# Nanobody replacements against a Corynebacterium metallo-endopeptidase

A methionine at the very start of the target chain lends its flexible, nonpolar side chain to a mostly helical binding site. The target is an ImmA/IrrE family metallo-endopeptidase from Corynebacterium, possibly just one domain of it, and the binder is a nanobody (VHH). All structures and changes in binding described here are predictions, not measurements.

Target sequence: MTNDDLHQLADQLGVTITTHDRGPKGWYHHHTRTISLRSDLRAANYRCTLAHELGHALAGDVPTGIAHFDQRAERAADMTAANMLISHAEYAAAEALYGAHPGAIARELGVTTHILAVWRDTYERQRT

Starting nanobody: QVQLVESGGGLVQAGGSLRLSCAASGSDLPLAIMGWYRQAPGKQRELVAAINLMGSTNYADSVKGRFTISRGNAKNTVYLQMNSLSVEDTAVYYCAATRLFSPDVLLPRSDVDYWGQGTQVTVSS

Predicted starting complex, target first:
Amino acid sequence: MTNDDLHQLADQLGVTITTHDRGPKGWYHHHTRTISLRSDLRAANYRCTLAHELGHALAGDVPTGIAHFDQRAERAADMTAANMLISHAEYAAAEALYGAHPGAIARELGVTTHILAVWRDTYERQRT
Amino acid sequence: QVQLVESGGGLVQAGGSLRLSCAASGSDLPLAIMGWYRQAPGKQRELVAAINLMGSTNYADSVKGRFTISRGNAKNTVYLQMNSLSVEDTAVYYCAATRLFSPDVLLPRSDVDYWGQGTQVTVSS
Repeated sequence: MTNDDLHQLADQLGVTITTHDRGPKGWYHHHTRTISLRSDLRAANYRCTLAHELGHALAGDVPTGIAHFDQRAERAADMTAANMLISHAEYAAAEALYGAHPGAIARELGVTTHILAVWRDTYERQRT
Repeated sequence: QVQLVESGGGLVQAGGSLRLSCAASGSDLPLAIMGWYRQAPGKQRELVAAINLMGSTNYADSVKGRFTISRGNAKNTVYLQMNSLSVEDTAVYYCAATRLFSPDVLLPRSDVDYWGQGTQVTVSS
């Protein structure tokens, strides 16, 4: 999905996107249906952060303050972001072009190496 | 509490048409993928069709060209237009939904978060 596709998804969810200057890369507040993205995010960081916060929006996530549940919600948001941003066909094409080099593949796909790793872990579990 | 409610099932002659409806209640946000599964007697439940929030669709090979899934104007509403029905389409049809978005409209049974109660479709020869 492109940045325009991610913004269209936010619109269909009734989610407002805004910015902030300091702190974490992004957050989602379910009560106000608002995503905020740090204003210095570029390229892959912007894409991956927006997709991650959309993962929270799709799940209707509210922080619990309990580490176990909040960590599970973060993992689920990362998995959702990976599914939005990486297809099997796109990964296979990039791997064929650059080999099994995570940095090169992530750069080709326009994602962070973290999101690529999440995608690969999810894909391996589904195949086993 | 999200609930999926199907309607539009019934008895129809072979070659006929039916339109199934599914509406979700209890969700403040649109569901990422909605679709239809069916289960014929003695068979496993199978995916029929699915649609995501972006309007992309996925169809089982057995229904391509005959069935059309669409999103309604109302939030969390989907329709299944079933044309050229045959006795092999006789089944209980289940609305299914997930919060897990997929651009490729993947709705494996393990990813289904919500199931409808099912509606019977019976095609007579």

Numbering is sequential along each chain and follows no antibody scheme. Each candidate carries replacements in the binder and is compared with the parent, the best design so far.

## 1. p.Arg109Glu

With p.Arg109Glu, predicted affinity is essentially unchanged. Neither side chain at this CDR3 position holds a steady contact with the target, which may explain why reversing the charge matters little. Arg109 stays.

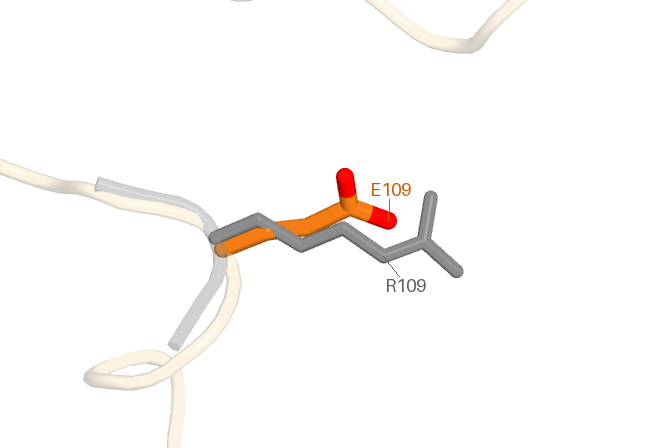
The p.Arg109Glu site, with the old side chain gray and the new one orange; target residues, blue in close-ups, are too distant to appear here. Throughout, dashed lines are the polar contacts of just the one model drawn; some don't hold up in repeat predictions, and the text doesn't count them.

## 2. p.Ala32Gln/p.Pro103Leu

The p.Ala32Gln/p.Pro103Leu candidate is far less likely to bind, by the model. In the parent, CDR1 Ala32 grazes target Leu58, and CDR3 Pro103 rests against target Met1 and Met84. The candidate cannot be placed reliably, so contacts do not reveal which enlargement is responsible.

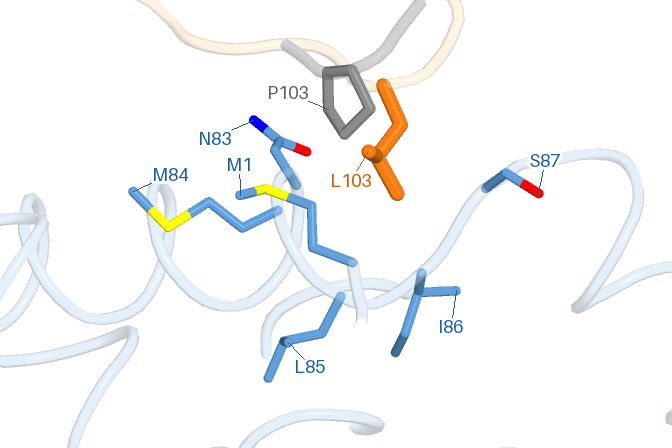
The p.Pro103Leu replacement beside target Met1 and the stretch from Asn83 to Ser87.

## 3. p.Leu29Thr/p.Ser102Asp

For p.Leu29Thr/p.Ser102Asp, predicted affinity increases. In CDR1, Leu29 lies against target His30, whereas the smaller, polar threonine lightly touches target His30, Arg33, Ala57, Leu58 and Gly60. In CDR3, Asp102 just reaches target Asn83, where serine has no steady partner. These light contacts do not show which replacement helps, and both pass into the new parent.

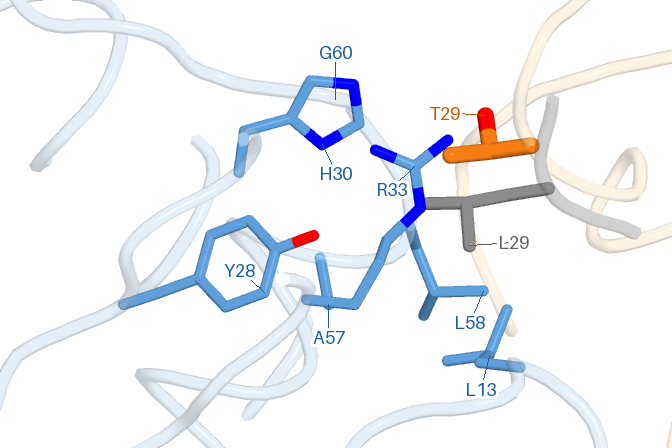
The p.Leu29Thr replacement among target residues including His30, Arg33 and Leu58.

## 4. p.Pro30Glu/p.Leu53Met

Introducing p.Pro30Glu/p.Leu53Met decreases predicted affinity. In the parent, CDR1 Pro30 and CDR2 Leu53 cover target Leu13, and Leu53 also meets target Leu9. The candidate sits differently: Glu30 has a backbone hydrogen bond to target Thr113, and Met53 brushes target Pro102, Gly103 and Thr113. A poorer match to the nonpolar leucine patch may drive the move. Neither replacement is kept.

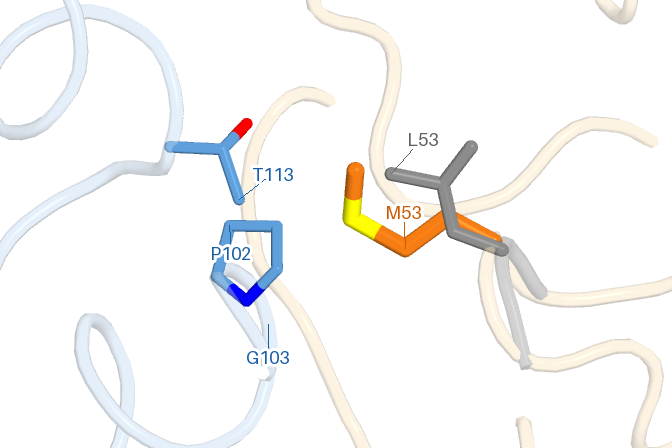
The p.Leu53Met replacement near target Pro102, Gly103 and Thr113, with the old binder laid onto the new pose.

## 5. p.Thr29Asp

With p.Thr29Asp, predicted affinity decreases sharply. Aspartate trades threonine's light contacts for a salt bridge with target Arg33. Meanwhile the binder's neighboring Asp28 loses its own salt bridge and backbone hydrogen bond to that arginine, plus its hydrogen bond to target His30. The adjacent carboxylates appear to compete for one partner, and Thr29 stays.

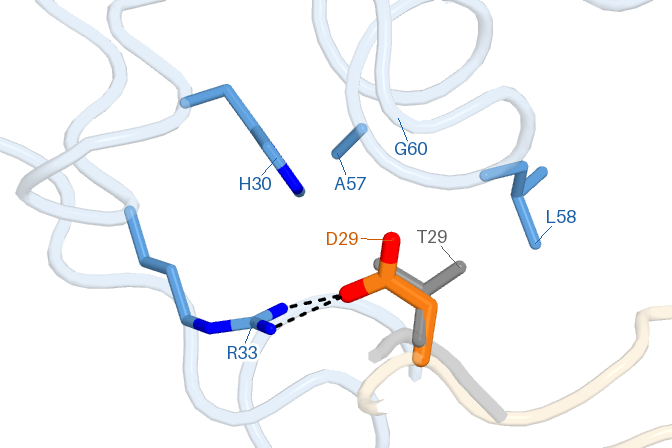
The p.Thr29Asp replacement with target His30, Arg33, Ala57, Leu58 and Gly60.

## 6. p.Arg99Tyr

The p.Arg99Tyr candidate is less likely to bind, by the model. Arg99 in CDR3 only skims target Leu58 and Ala59, while tyrosine settles against Ala59. Closer packing does not explain the decline, though arginine's charge or flexibility may matter. The parent keeps Arg99.

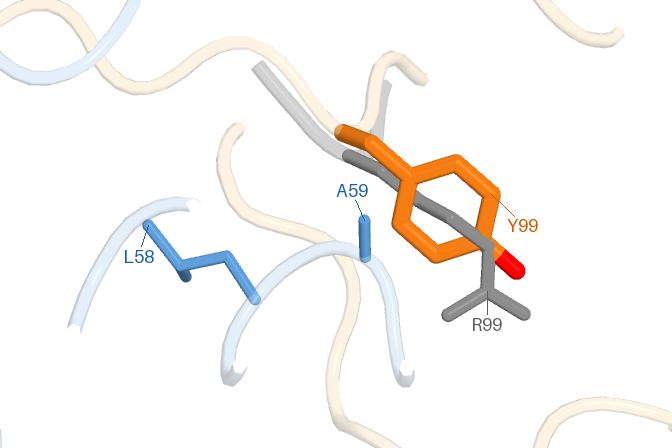
The p.Arg99Tyr replacement next to target Leu58 and Ala59.

## 7. p.Asp104Tyr

The p.Asp104Tyr replacement leaves predicted affinity about level. The ring rests on target Ser87, which the CDR3 aspartate only grazes. A small polar residue probably offers an aromatic ring little to bury, and Asp104 is retained.

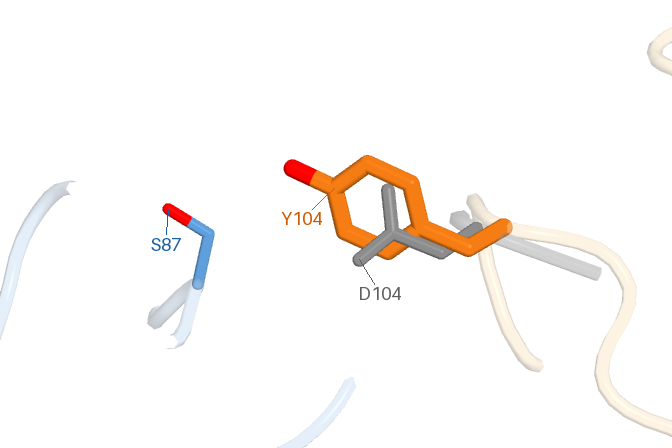
The p.Asp104Tyr replacement beside target Ser87.

## 8. p.Met54Tyr

With p.Met54Tyr, the nanobody is much less likely to bind, by the model. Met54 in CDR2 lies along the target helix at Gln8 and Leu9, but the candidate has no dependable modelled position. A rigid ring may not fit where a flexible chain does. Met54 stays.

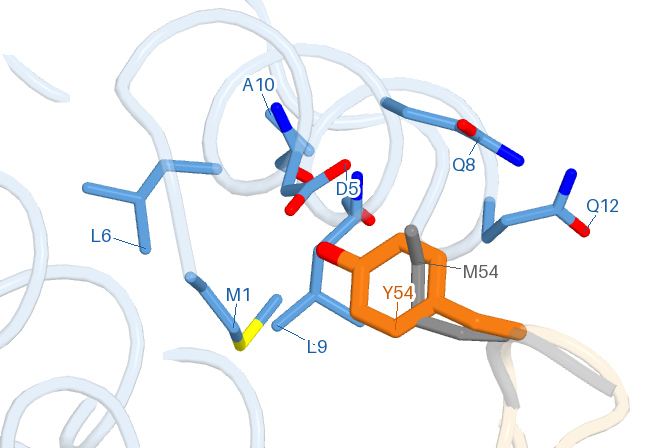
The p.Met54Tyr candidate laid onto the parent's pose, near target residues including Met1, Asp5, Gln8 and Leu9.

## 9. p.Ser56Gly/p.Asp113Ala

The pair p.Ser56Gly/p.Asp113Ala increases predicted affinity. Neither CDR2 position 56 nor CDR3 position 113 steadily touches the target before or after, so contacts offer no explanation. Added backbone freedom or the loss of a negative charge could act indirectly. This candidate becomes the parent.

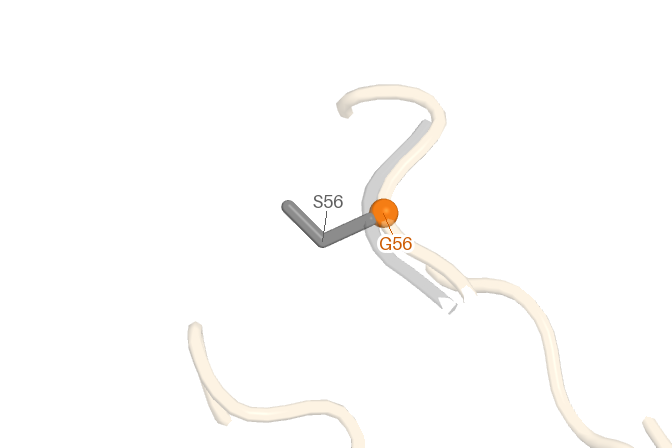
The p.Ser56Gly site, with no target residue near enough to draw.

## 10. p.Pro103Thr

With p.Pro103Thr, predicted affinity increases greatly. Proline sits against target Met1 and Met84, whereas threonine meets target Met84 and Ser87 and forms a backbone-to-backbone hydrogen bond with target Asn83. Proline lacks an amide hydrogen, so replacing it plausibly enables this pairing.

Elsewhere, binder Ala32 closes onto target Leu58, and binder Met54 reaches target Met1. Binder Leu53 leaves target Leu13 and gains a backbone hydrogen bond to target Gln12. Thr103 is carried forward.

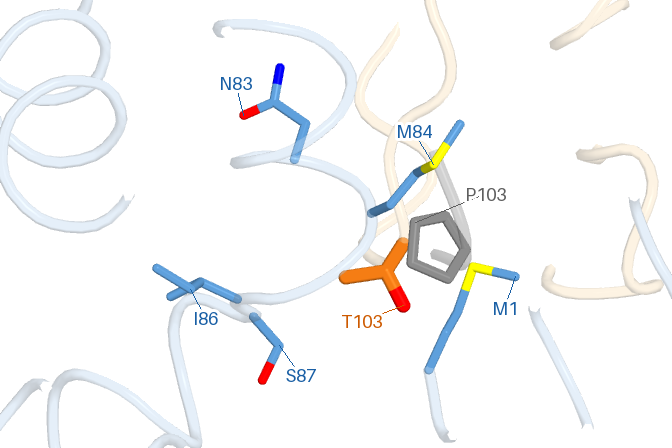
The p.Pro103Thr replacement with target Met1, Asn83, Met84, Ile86 and Ser87.

## 11. p.Leu100Glu/p.Asp104Tyr

For p.Leu100Glu/p.Asp104Tyr, predicted affinity decreases steeply. In CDR3, Glu100 gives up leucine's faint contact with target Thr80. Tyr104 still rests on target Ser87 but lacks aspartate's hydrogen bonds to the backbone and side chain of target His88. Contacts in CDR1 and CDR2 also shift.

The same tyrosine is neutral in candidate 7, whose parent lacks those bonds, so it may cost more now, although Glu100 could also be responsible. Both replacements are dropped.

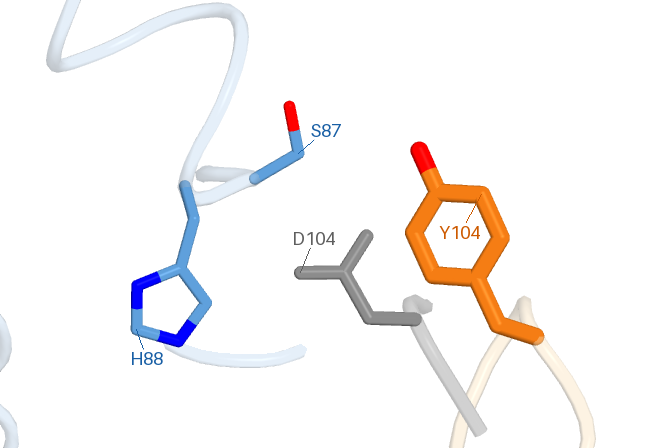
The p.Asp104Tyr replacement beside target Ser87 and His88.

## 12. p.Thr29Leu/p.Thr103Pro

Restoring two starting residues with p.Thr29Leu/p.Thr103Pro makes binding far less likely, by the model. Binder position 29 moves from target Leu58 to His30 and Arg33. Pro103 touches target Met1, Asn83 and Met84 without the backbone hydrogen bond, and the contacts gained elsewhere in candidate 10 vanish. This fits a role for that bond, though Leu29 may share the cost. Both threonines stay.

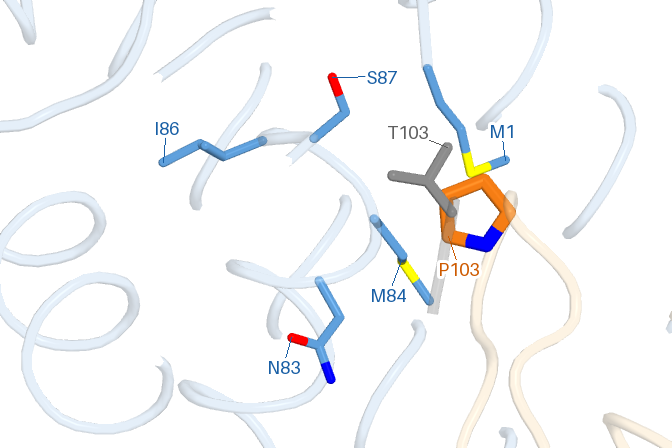
The p.Thr103Pro replacement with target Met1, Asn83, Met84, Ile86 and Ser87.

## 13. p.Phe101Leu

With p.Phe101Leu, predicted affinity decreases. The CDR3 phenylalanine spans target Met1 and Met84. Leucine keeps Met84 and meets target Leu9 and Leu58, but loses Met1, while binder Ala32 comes off Leu58. Aromatic rings pair well with methionine, which may be why another nonpolar side chain falls short. Phe101 is retained.

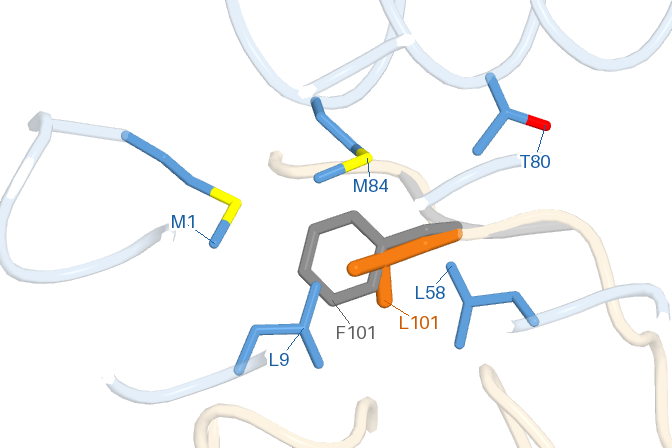
The p.Phe101Leu replacement among target Met1, Leu9, Leu58, Thr80 and Met84.

## 14. p.Thr29Leu/p.Thr103Arg

The p.Thr29Leu/p.Thr103Arg candidate shows a large decrease in predicted affinity. Arg103 keeps the backbone bond with target Asn83, lies against Met1 and Met84, and adds a hydrogen bond to the target's Leu85 backbone and a salt bridge with its Glu90.

In CDR1, however, Leu29 meets target Leu13 and Arg33 instead of Leu58. Binder Asp28 loses its backbone bond to target Arg33, and binder Pro30 and Ala32 lose their packing. Disruption of CDR1 may outweigh the added bonds, but neither replacement is tested alone. The parent stands.

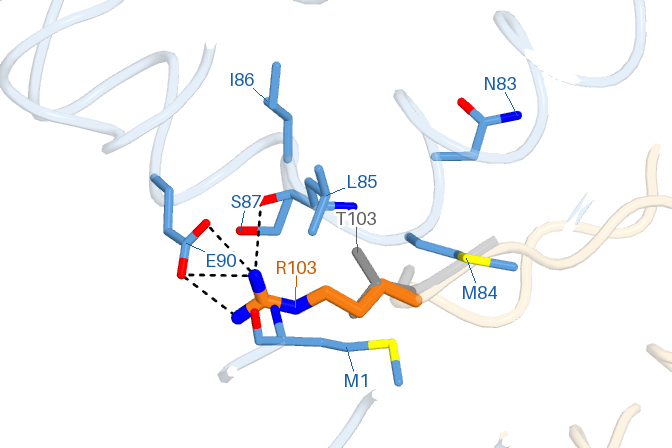
The p.Thr103Arg replacement with target residues including Asn83, Met84, Leu85 and Glu90.

## 15. p.Phe101Leu/p.Asp102Leu

Combining p.Phe101Leu/p.Asp102Leu leaves the nanobody far less likely to bind, by the model. The parent's Phe101 contacts target Met1 and Met84, and its Asp102 rests against target Asn83. No reliable complex emerges for the candidate, which is set aside. Since Leu101 alone costs less, placing a nonpolar residue beside the target's asparagine probably adds to the loss.

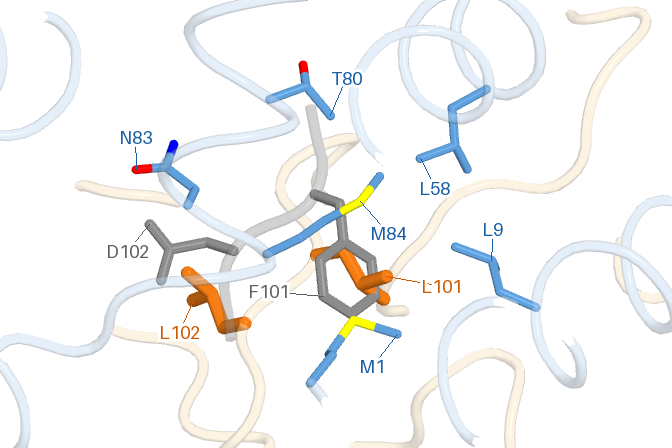
The p.Phe101Leu/p.Asp102Leu replacements with target residues including Met1, Asn83 and Met84.

## 16. p.Thr29Val/p.Leu53Lys

With p.Thr29Val/p.Leu53Lys, predicted affinity decreases strongly. Valine resembles threonine without the hydroxyl, yet its contact with target Leu58 is looser. Lys53 only skims target Leu9 and Gln12, losing leucine's packing and backbone hydrogen bond. A charge beside the nonpolar Leu9 is a plausible cost, though the two effects cannot be separated. Neither replacement is kept.

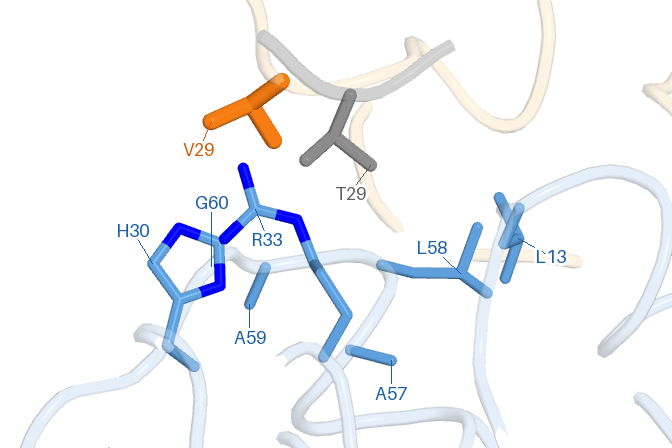
The p.Thr29Val replacement near target residues including His30, Arg33 and Leu58.

## 17. p.Phe101Asn

The p.Phe101Asn replacement greatly decreases predicted affinity. Asparagine contacts target Leu58 and Met84 but, like leucine, misses target Met1. Its poorer showing suggests an extra penalty for putting a small polar amide in nonpolar surroundings. Phe101 stays.

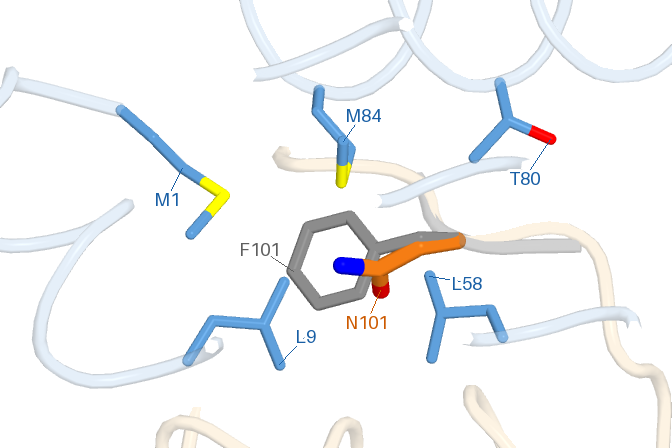
The p.Phe101Asn replacement among target Met1, Leu9, Leu58, Thr80 and Met84.

## 18. p.Met54Gln/p.Leu106Asp

The p.Met54Gln/p.Leu106Asp candidate is much less likely to bind, by the model. The parent's Met54 nestles against target Met1, Asp5, Gln8 and Leu9, while CDR3 Leu106 brushes target His88 and Gln126. Both replacements add polarity, but the candidate's placement is too uncertain to assign a cause. The parent is unchanged.

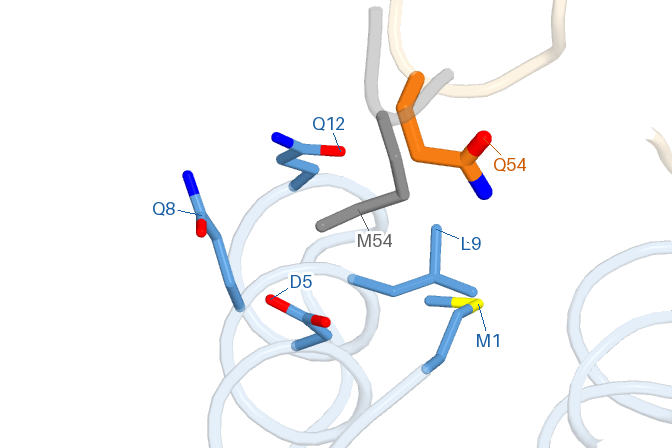
The p.Met54Gln replacement with target Met1, Asp5, Gln8, Leu9 and Gln12.

## The resulting design

The best design overall is candidate 10, which carries p.Leu29Thr/p.Ser56Gly/p.Ser102Asp/p.Pro103Thr/p.Asp113Ala. Its predicted affinity is far above that of the start, and its interface is modelled with confidence.

Final sequence: QVQLVESGGGLVQAGGSLRLSCAASGSDTPLAIMGWYRQAPGKQRELVAAINLMGGTNYADSVKGRFTISRGNAKNTVYLQMNSLSVEDTAVYYCAATRLFDTDVLLPRSDVAYWGQGTQVTVSS

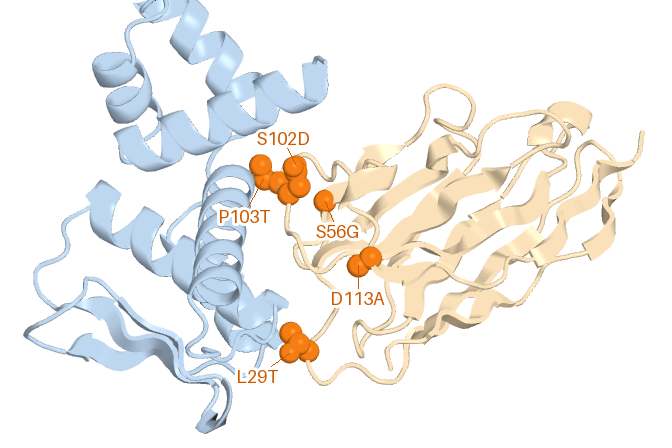
The whole final complex, with the target pale blue, the binder pale orange and side chains that differ from the start as orange spheres.

## What this target wants from a binder

In CDR3, the predictions favor aromatic Phe101 against target Met1 and Met84, and threonine at 103, whose backbone pairs with target Asn83. Polar Asp102 and Asp104 meet target Asn83 and His88 respectively, and Arg99 bonds to the backbone of target Leu58.

In CDR2, they favor nonpolar Leu53 and flexible Met54 over target Leu9. In CDR1, acidic Asp28 engages target His30 and Arg33, while compact Thr29, Pro30 and Ala32 cover target Leu13 and Leu58. Binder Gly56 and Ala113 are favored as a pair, without steady target contacts.

The predictions argue against a second acid at binder position 29, tyrosine at 54 or 99, leucine or asparagine at 101, and proline at 103. Here, a new salt bridge does not make up for the established contacts lost alongside it.